# Sequence edits in a nanobody directed at an RNA polymerase sigma factor

The starting design was a 119-residue nanobody (VHH), modelled against a largely helical surface of an RNA polymerase sigma factor from Alphaproteobacteria. Residues are numbered sequentially along each chain, without an antibody numbering scheme.

Target sequence: MSDDVLRHIPALRLFARSLTGRYGDADDLVQDTLVRAISSAARYTPGTNMRAWLFTIMRNHFYNQRVKLVRERPGLEDCVSGQPTTPDQQYWHVRGREIEGALLALPRTYREAVMLVLVTGESYQSAADILEVDIGTIKSRINRGRRMLQDALGEEV

Starting design: QVQLVESGGGLVQPGGSLRLSCAASGFSLSTYWNYWVRQAPGKGPEWLSHMNPSGSTKKYTDSVKGRFTISRDNAKNTLYLQMNSLKPDDTAVYYCVALNTGPNPTMYWGQGTQVTVSS

Computed backbone of the complex, before any changes:
Amino acid sequence: MSDDVLRHIPALRLFARSLTGRYGDADDLVQDTLVRAISSAARYTPGTNMRAWLFTIMRNHFYNQRVKLVRERPGLEDCVSGQPTTPDQQYWHVRGREIEGALLALPRTYREAVMLVLVTGESYQSAADILEVDIGTIKSRINRGRRMLQDALGEEV
Amino acid sequence: QVQLVESGGGLVQPGGSLRLSCAASGFSLSTYWNYWVRQAPGKGPEWLSHMNPSGSTKKYTDSVKGRFTISRDNAKNTLYLQMNSLKPDDTAVYYCVALNTGPNPTMYWGQGTQVTVSS
């Protein structure tokens, strides 16, 4: 159990960042997720998609905390980097930072869907289950999120 | 060698107090997230408390808030759990856990110390 969870931590950091945005405490969200996963280990069905199960725990906790903080000011997460850029193979590290920046500038609902499907590789159905929306909504969010990234980066995503 | 060694467990009466210690070697606790986890007989593991690397954030599960206190002495590289107002339901093996969530995540567990609360 614990070793399997460790290998998913990099993906959990990515999804946590997509939920909290550029300025939120993604590290705290990862820790809260791991705490809940350890306490709920008996509810995980071995042989199923553990990463999706962990994403579900993380997302549910994130939104439960936001319900408690309904008067918080979430606008700090809505920065948009609108500048398209042209990639160069010799500078792929620079391009990676530009892609991350454009991703974090997306509105959260698009950002979380794009992160799950296009970055971590979850299926549309898995993403729909994690985000508690129908699969048509996921397809729409991915389509629009991809166009927003393409506009920001000047290339096909 | 990397090691976490818990101590300070034992038999105590209800209402009593114990202080658990967790001495770390081979790494600095202040660069890891630090946890106390317990496991009662026939139960799954239960998270009790954790502290971030700097020590500025401490969190507790509801069942121990106000009774248990997590702290750390960086000079001794030792994590503590002060347990007050102990109840029979607190009977368990208590584990110290250190977690690094960096690019190469690492989790270390101690071997545990038994706490028994009984009249």

In the binder's CDR1, W33 lay against target D27 and Q31, and Y35 hydrogen-bonded to that same glutamine. Framework W47 rested on target V35, while K59 in CDR2 formed salt bridges with target D28 and D32. In CDR3, T101, P105 and M107 together covered target L6, I9 and P10, and T101 also made a backbone hydrogen bond with target R13. All structures and effects of edits described here were computed, not measured.

## L99N and P103Q

The first variant altered two CDR3 residues: L99, which grazed target L6, I9, Q31 and L34, and P103, which only just reached target R13. Carrying L99N and P103Q, the modelled complex appeared more stable than that of the starting design, and both edits were kept. N99 hydrogen-bonded to target Q31, as T101 now did, while Q103 met target Q90 and W33 extended to target D28. An amide plausibly suited the target glutamine better than leucine had, although neither edit was tested alone.

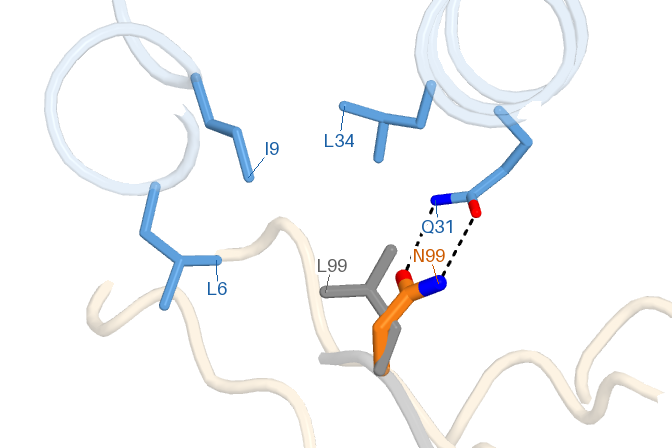
L99N beside target L6, I9, Q31 and L34, with the old side chain in gray, the new one in orange and target residues in blue. Throughout, dashed lines are the polar contacts of just the one model drawn; some don't hold up in repeat predictions, and the text doesn't count them.

## N99R and T101V

N99R and T101V replaced two hydrogen-bond partners of target Q31; the threonine also contacted target I9, R13 and V30. Against the target, this variant was predicted to perform far worse than the best design so far. No reliable pose emerged, but arginine may have been too long for the site, and valine lacks threonine's hydroxyl.

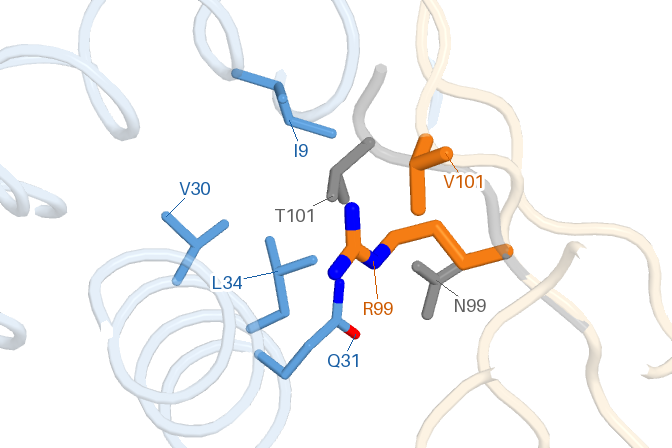
N99R and T101V laid onto the earlier design's pose, with target I9, V30, Q31 and L34.

## W33Y

W33Y exchanged the CDR1 tryptophan that lay across target D27, D28 and Q31. Its computed effect was to reduce binding relative to the best design so far, and it was set aside. Y33 hydrogen-bonded to target D28 and stayed against Q31 but lost D27. In this background, the new bond apparently did not make up for the smaller ring.

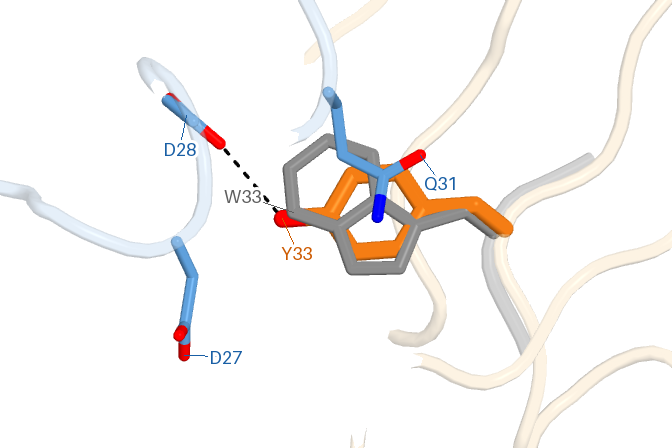
W33Y with target D27, D28 and Q31.

## T101H

T101H replaced only the threonine that touched target I9 and V30 and bonded to R13 and Q31. The predicted outcome was a steep decline in binding, and the edit was not retained. The binder could not be placed with confidence, so crowding by the larger ring was only a possible explanation.

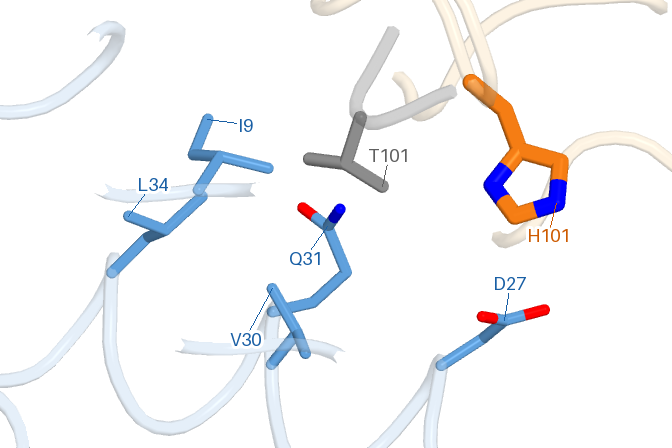
T101H superimposed on the earlier design's pose, with target I9, D27, V30, Q31 and L34.

## T101I and P105D

T101I replaced the same threonine, and P105D removed a proline resting on target L6 and I9. The binder bearing both underperformed the best design so far in the prediction. I101 contacted target L6 and I9 but made neither of threonine's hydrogen bonds, and binder G102 lost its backbone bond to target R13. D105 merely brushed target I9 and P10. Lost polar contacts and a charge beside a hydrophobic patch could both have contributed.

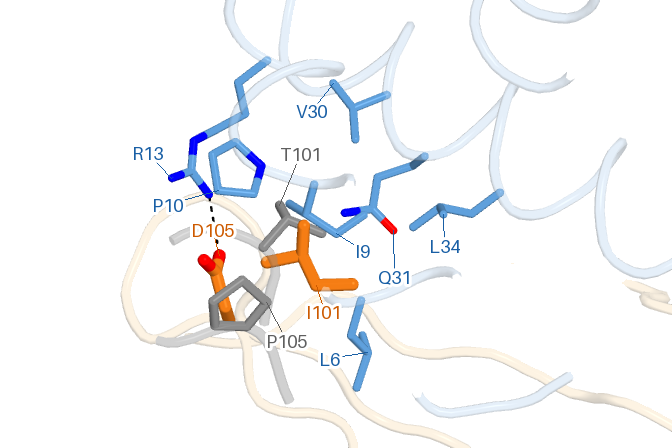
T101I and P105D with target L6, I9, P10, R13 and Q31.

## N99L and P105T

N99L restored leucine in place of the asparagine bonded to target Q31, while P105T replaced the proline on target L6 and I9. With the best design so far as the baseline, the pair sharply lowered predicted affinity. There was no dependable pose to show whether losing the amide or the rigid proline mattered more.

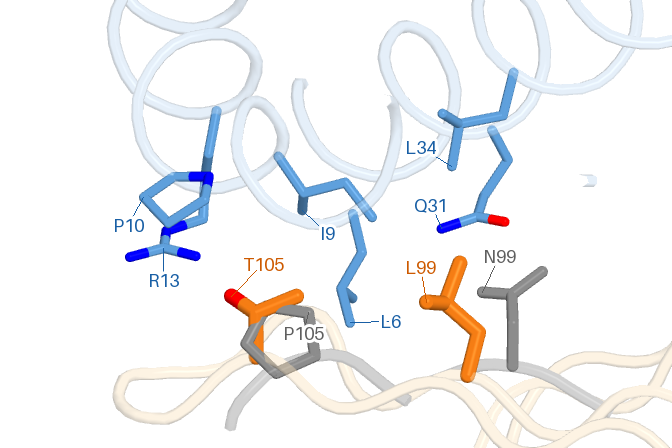
N99L and P105T with target L6, I9, P10 and Q31.

## Y35S

Y35S shortened the CDR1 residue that hydrogen-bonded to target Q31 and leaned on target V35. With this edit, the modelled complex appeared more stable than that of the best design so far, and S35 was carried forward. Serine scarcely reached target Q31. Binder P45 also lost contact with target I38, and T101 and G102 lost hydrogen bonds to target Q31 and R13, respectively. These losses did not explain the gain, though removing the ring may have relieved crowding.

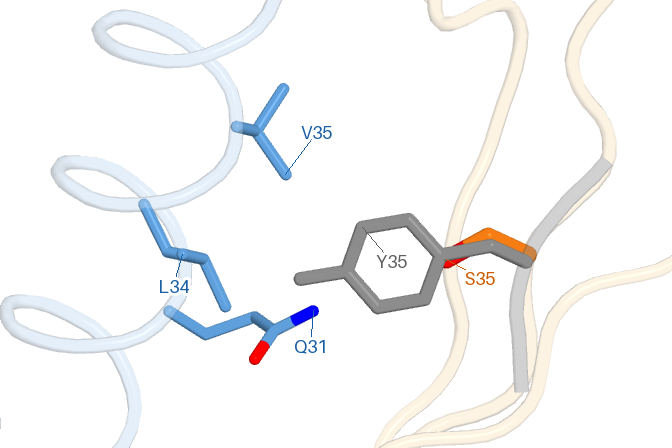
Y35S with target Q31, L34 and V35.

## Q103E and P105R

Q103E and P105R placed charges where glutamine now skimmed target P10 and proline covered target L6 and I9. The variant was predicted to perform worse than the best design so far. E103 met target Q90, R105 lay along target L6, R7 and I9, and T101 gained contact with target Q31. The added contacts may have been outweighed by a more flexible loop or by the approach of two arginines.

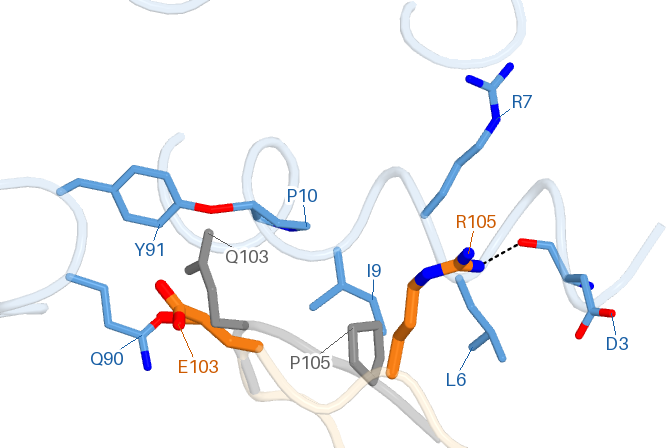
Q103E and P105R with target L6, R7, I9, P10 and Q90.

## N99L and Q103P

N99L and Q103P reversed the first edits in the S35 background, replacing the asparagine bonded to target Q31 and the glutamine near target P10. Their effect was to reduce predicted binding greatly relative to the best design so far. No trustworthy pose was obtained. The result supported the value of N99 and Q103 as a pair, again without separating them.

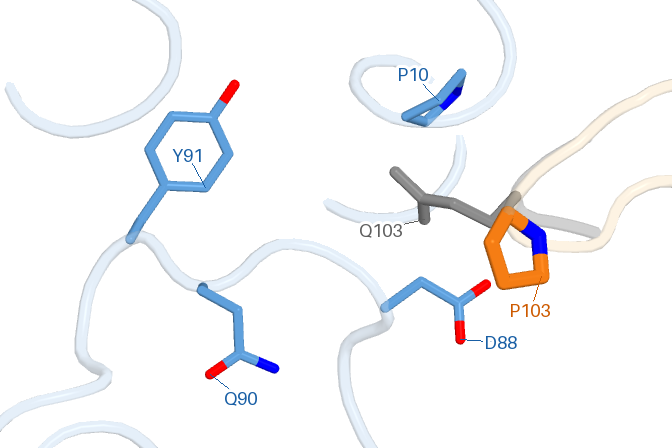
Q103P with target P10, D88, Q90 and Y91.

## K59R and G102A

K59R changed the lysine salt-bridged to target D32, and G102A added a methyl group to a residue lightly touching target I9. The computed outcome was essentially no change in binding, and neither edit was adopted. R59 preserved the salt bridge, A102 sat loosely by target I9 and R13, and T101 gained contact with target Q31. Either positive side chain seemed able to serve at position 59.

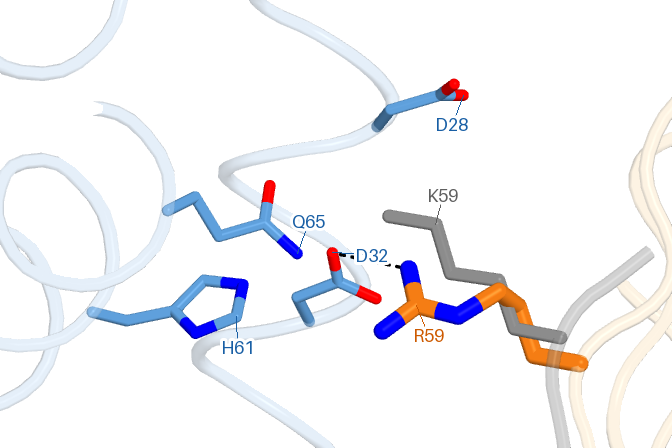
K59R with target D28, D32, H61 and Q65.

## W33Y and T101H

W33Y and T101H were now combined in the S35 background, where W33 contacted target D28 and Q31, and T101 contacted target I9, R13 and V30. The binder bearing both was predicted to outperform the best design so far, and both were kept. Y33 lay against target D27 and Q31 and hydrogen-bonded to the side chain and backbone of D28. H101 fitted among target I9, D27, V30 and Q31, hydrogen-bonding to the last.

Each edit had been unfavorable alone while the binder still carried Y35. The smaller S35 may have made room around target Q31, or the two new rings may have depended on each other; the variants did not distinguish these explanations.

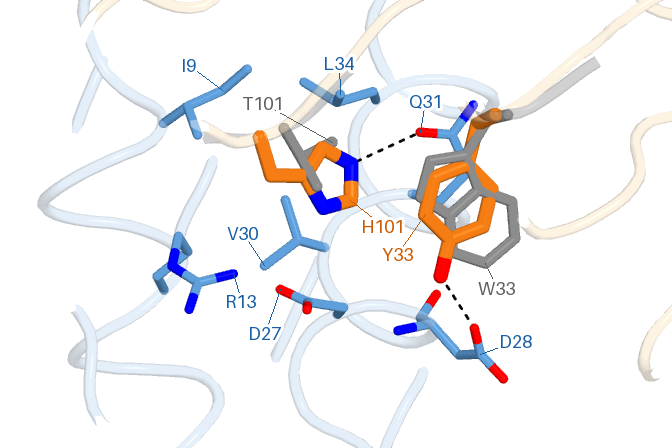
W33Y and T101H with target I9, D27, D28, V30 and Q31.

## Y33S and H101Q

Y33S and H101Q removed both rings, which together spanned target I9, D27, D28, V30 and Q31. Relative to the best design so far, the edits lowered expected affinity substantially. The pose was uncertain, but both replacements can form hydrogen bonds, suggesting that polarity alone was insufficient at one or both positions.

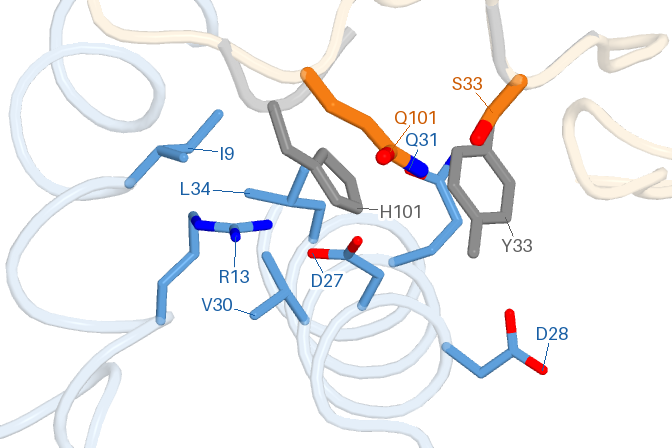
Y33S and H101Q overlaid on the earlier design's pose, with target I9, D27, D28, V30 and Q31.

## N99G and P105A

N99G and P105A trimmed the asparagine bonded to target Q31 and the proline on target L6 and I9. Carrying them, the modelled complex appeared far less stable than that of the best design so far. G99 made no consistent contact, and A105 retained only target I9. Besides shedding contacts, both edits probably loosened CDR3.

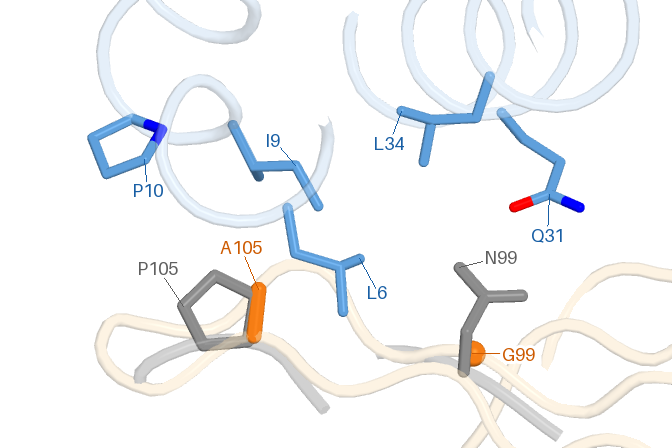
N99G and P105A with target L6, I9, P10, Q31 and L34.

## N99A and H101K

N99A and H101K replaced both hydrogen-bond partners of target Q31, including the ring against target I9, D27 and V30. In the prediction, this variant performed far worse than the best design so far. Its placement was too uncertain to interpret, although alanine has no polar side chain and flexible lysine is a poor mimic of a flat ring.

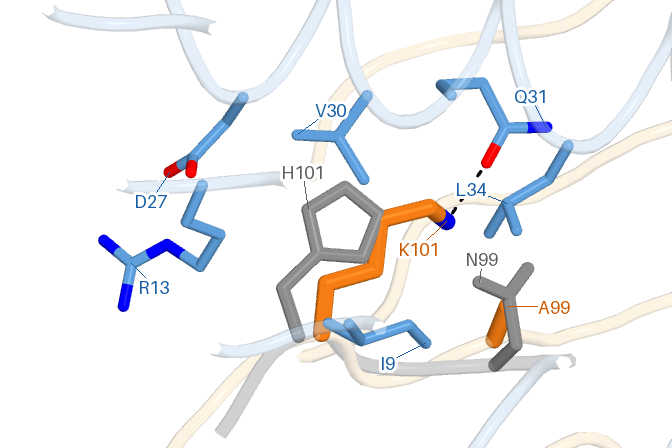
N99A and H101K with target I9, D27, V30 and Q31.

## H101E and P105V

H101E replaced the histidine among target I9, D27, V30 and Q31, and P105V replaced the proline on target L6 and I9. The effect was a large reduction in predicted binding relative to the best design so far. E101 formed backbone-mediated hydrogen bonds with target R13 and Q31 and touched V30, but brought its negative charge close to D27. V105 kept only target I9, while Y33 gained packing against target D28. Charge repulsion and poorer hydrophobic coverage were both plausible causes.

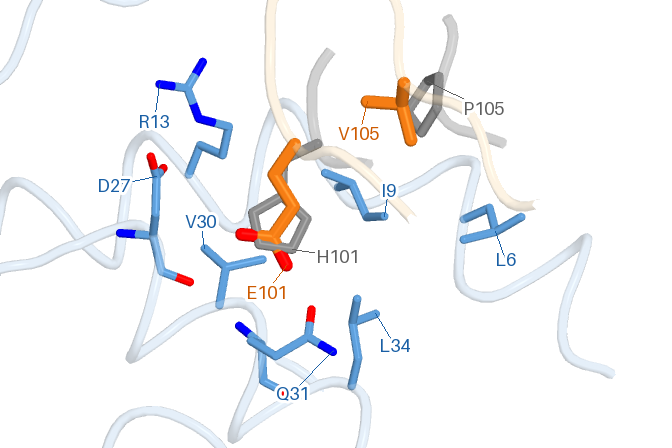
H101E and P105V with target L6, I9, R13, D27, V30 and Q31.

## The design carrying W33Y, Y35S, L99N, T101H and P103Q

The best design overall combined these five edits. It was predicted to bind far better than the starting design, with moderate confidence in the modelled interface.

Final design: QVQLVESGGGLVQPGGSLRLSCAASGFSLSTYYNSWVRQAPGKGPEWLSHMNPSGSTKKYTDSVKGRFTISRDNAKNTLYLQMNSLKPDDTAVYYCVANNHGQNPTMYWGQGTQVTVSS

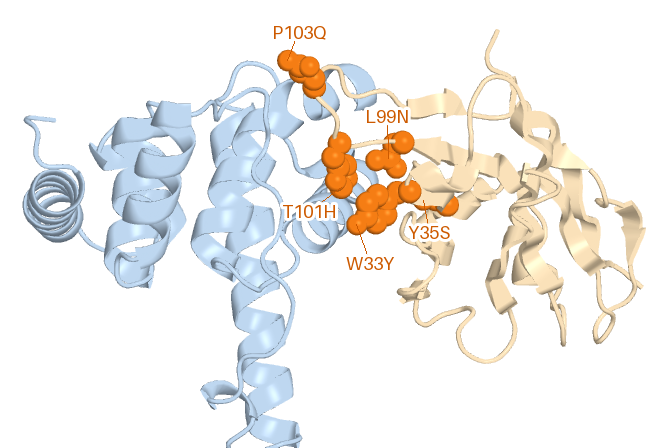
The whole final complex, with the target in pale blue, the binder in pale orange and side chains that differ from the start as orange spheres.

The predictions favored a binder that surrounded target Q31 with an asparagine at position 99 and hydrogen-bonding rings at 33 and 101. Y33 and H101 were favorable only when introduced together, in a design with a small serine at 35. On the hydrophobic surface, binder P105 covered target L6 and I9, M107 covered target L6 and I38, and W47 covered target V35 and I38. Binder H50 and a positive residue at 59 engaged target D32, while Q103 reached target Q90. W47, H50 and M107 were never varied, so their importance was inferred from contacts alone.

The predictions argued against replacing binder N99 or P105, although those edits always came with others. With the same caveat, they disfavored removing both rings at 33 and 101, placing an acid at 101 beside target D27, and putting either charge at 105 over the target's hydrophobic patch.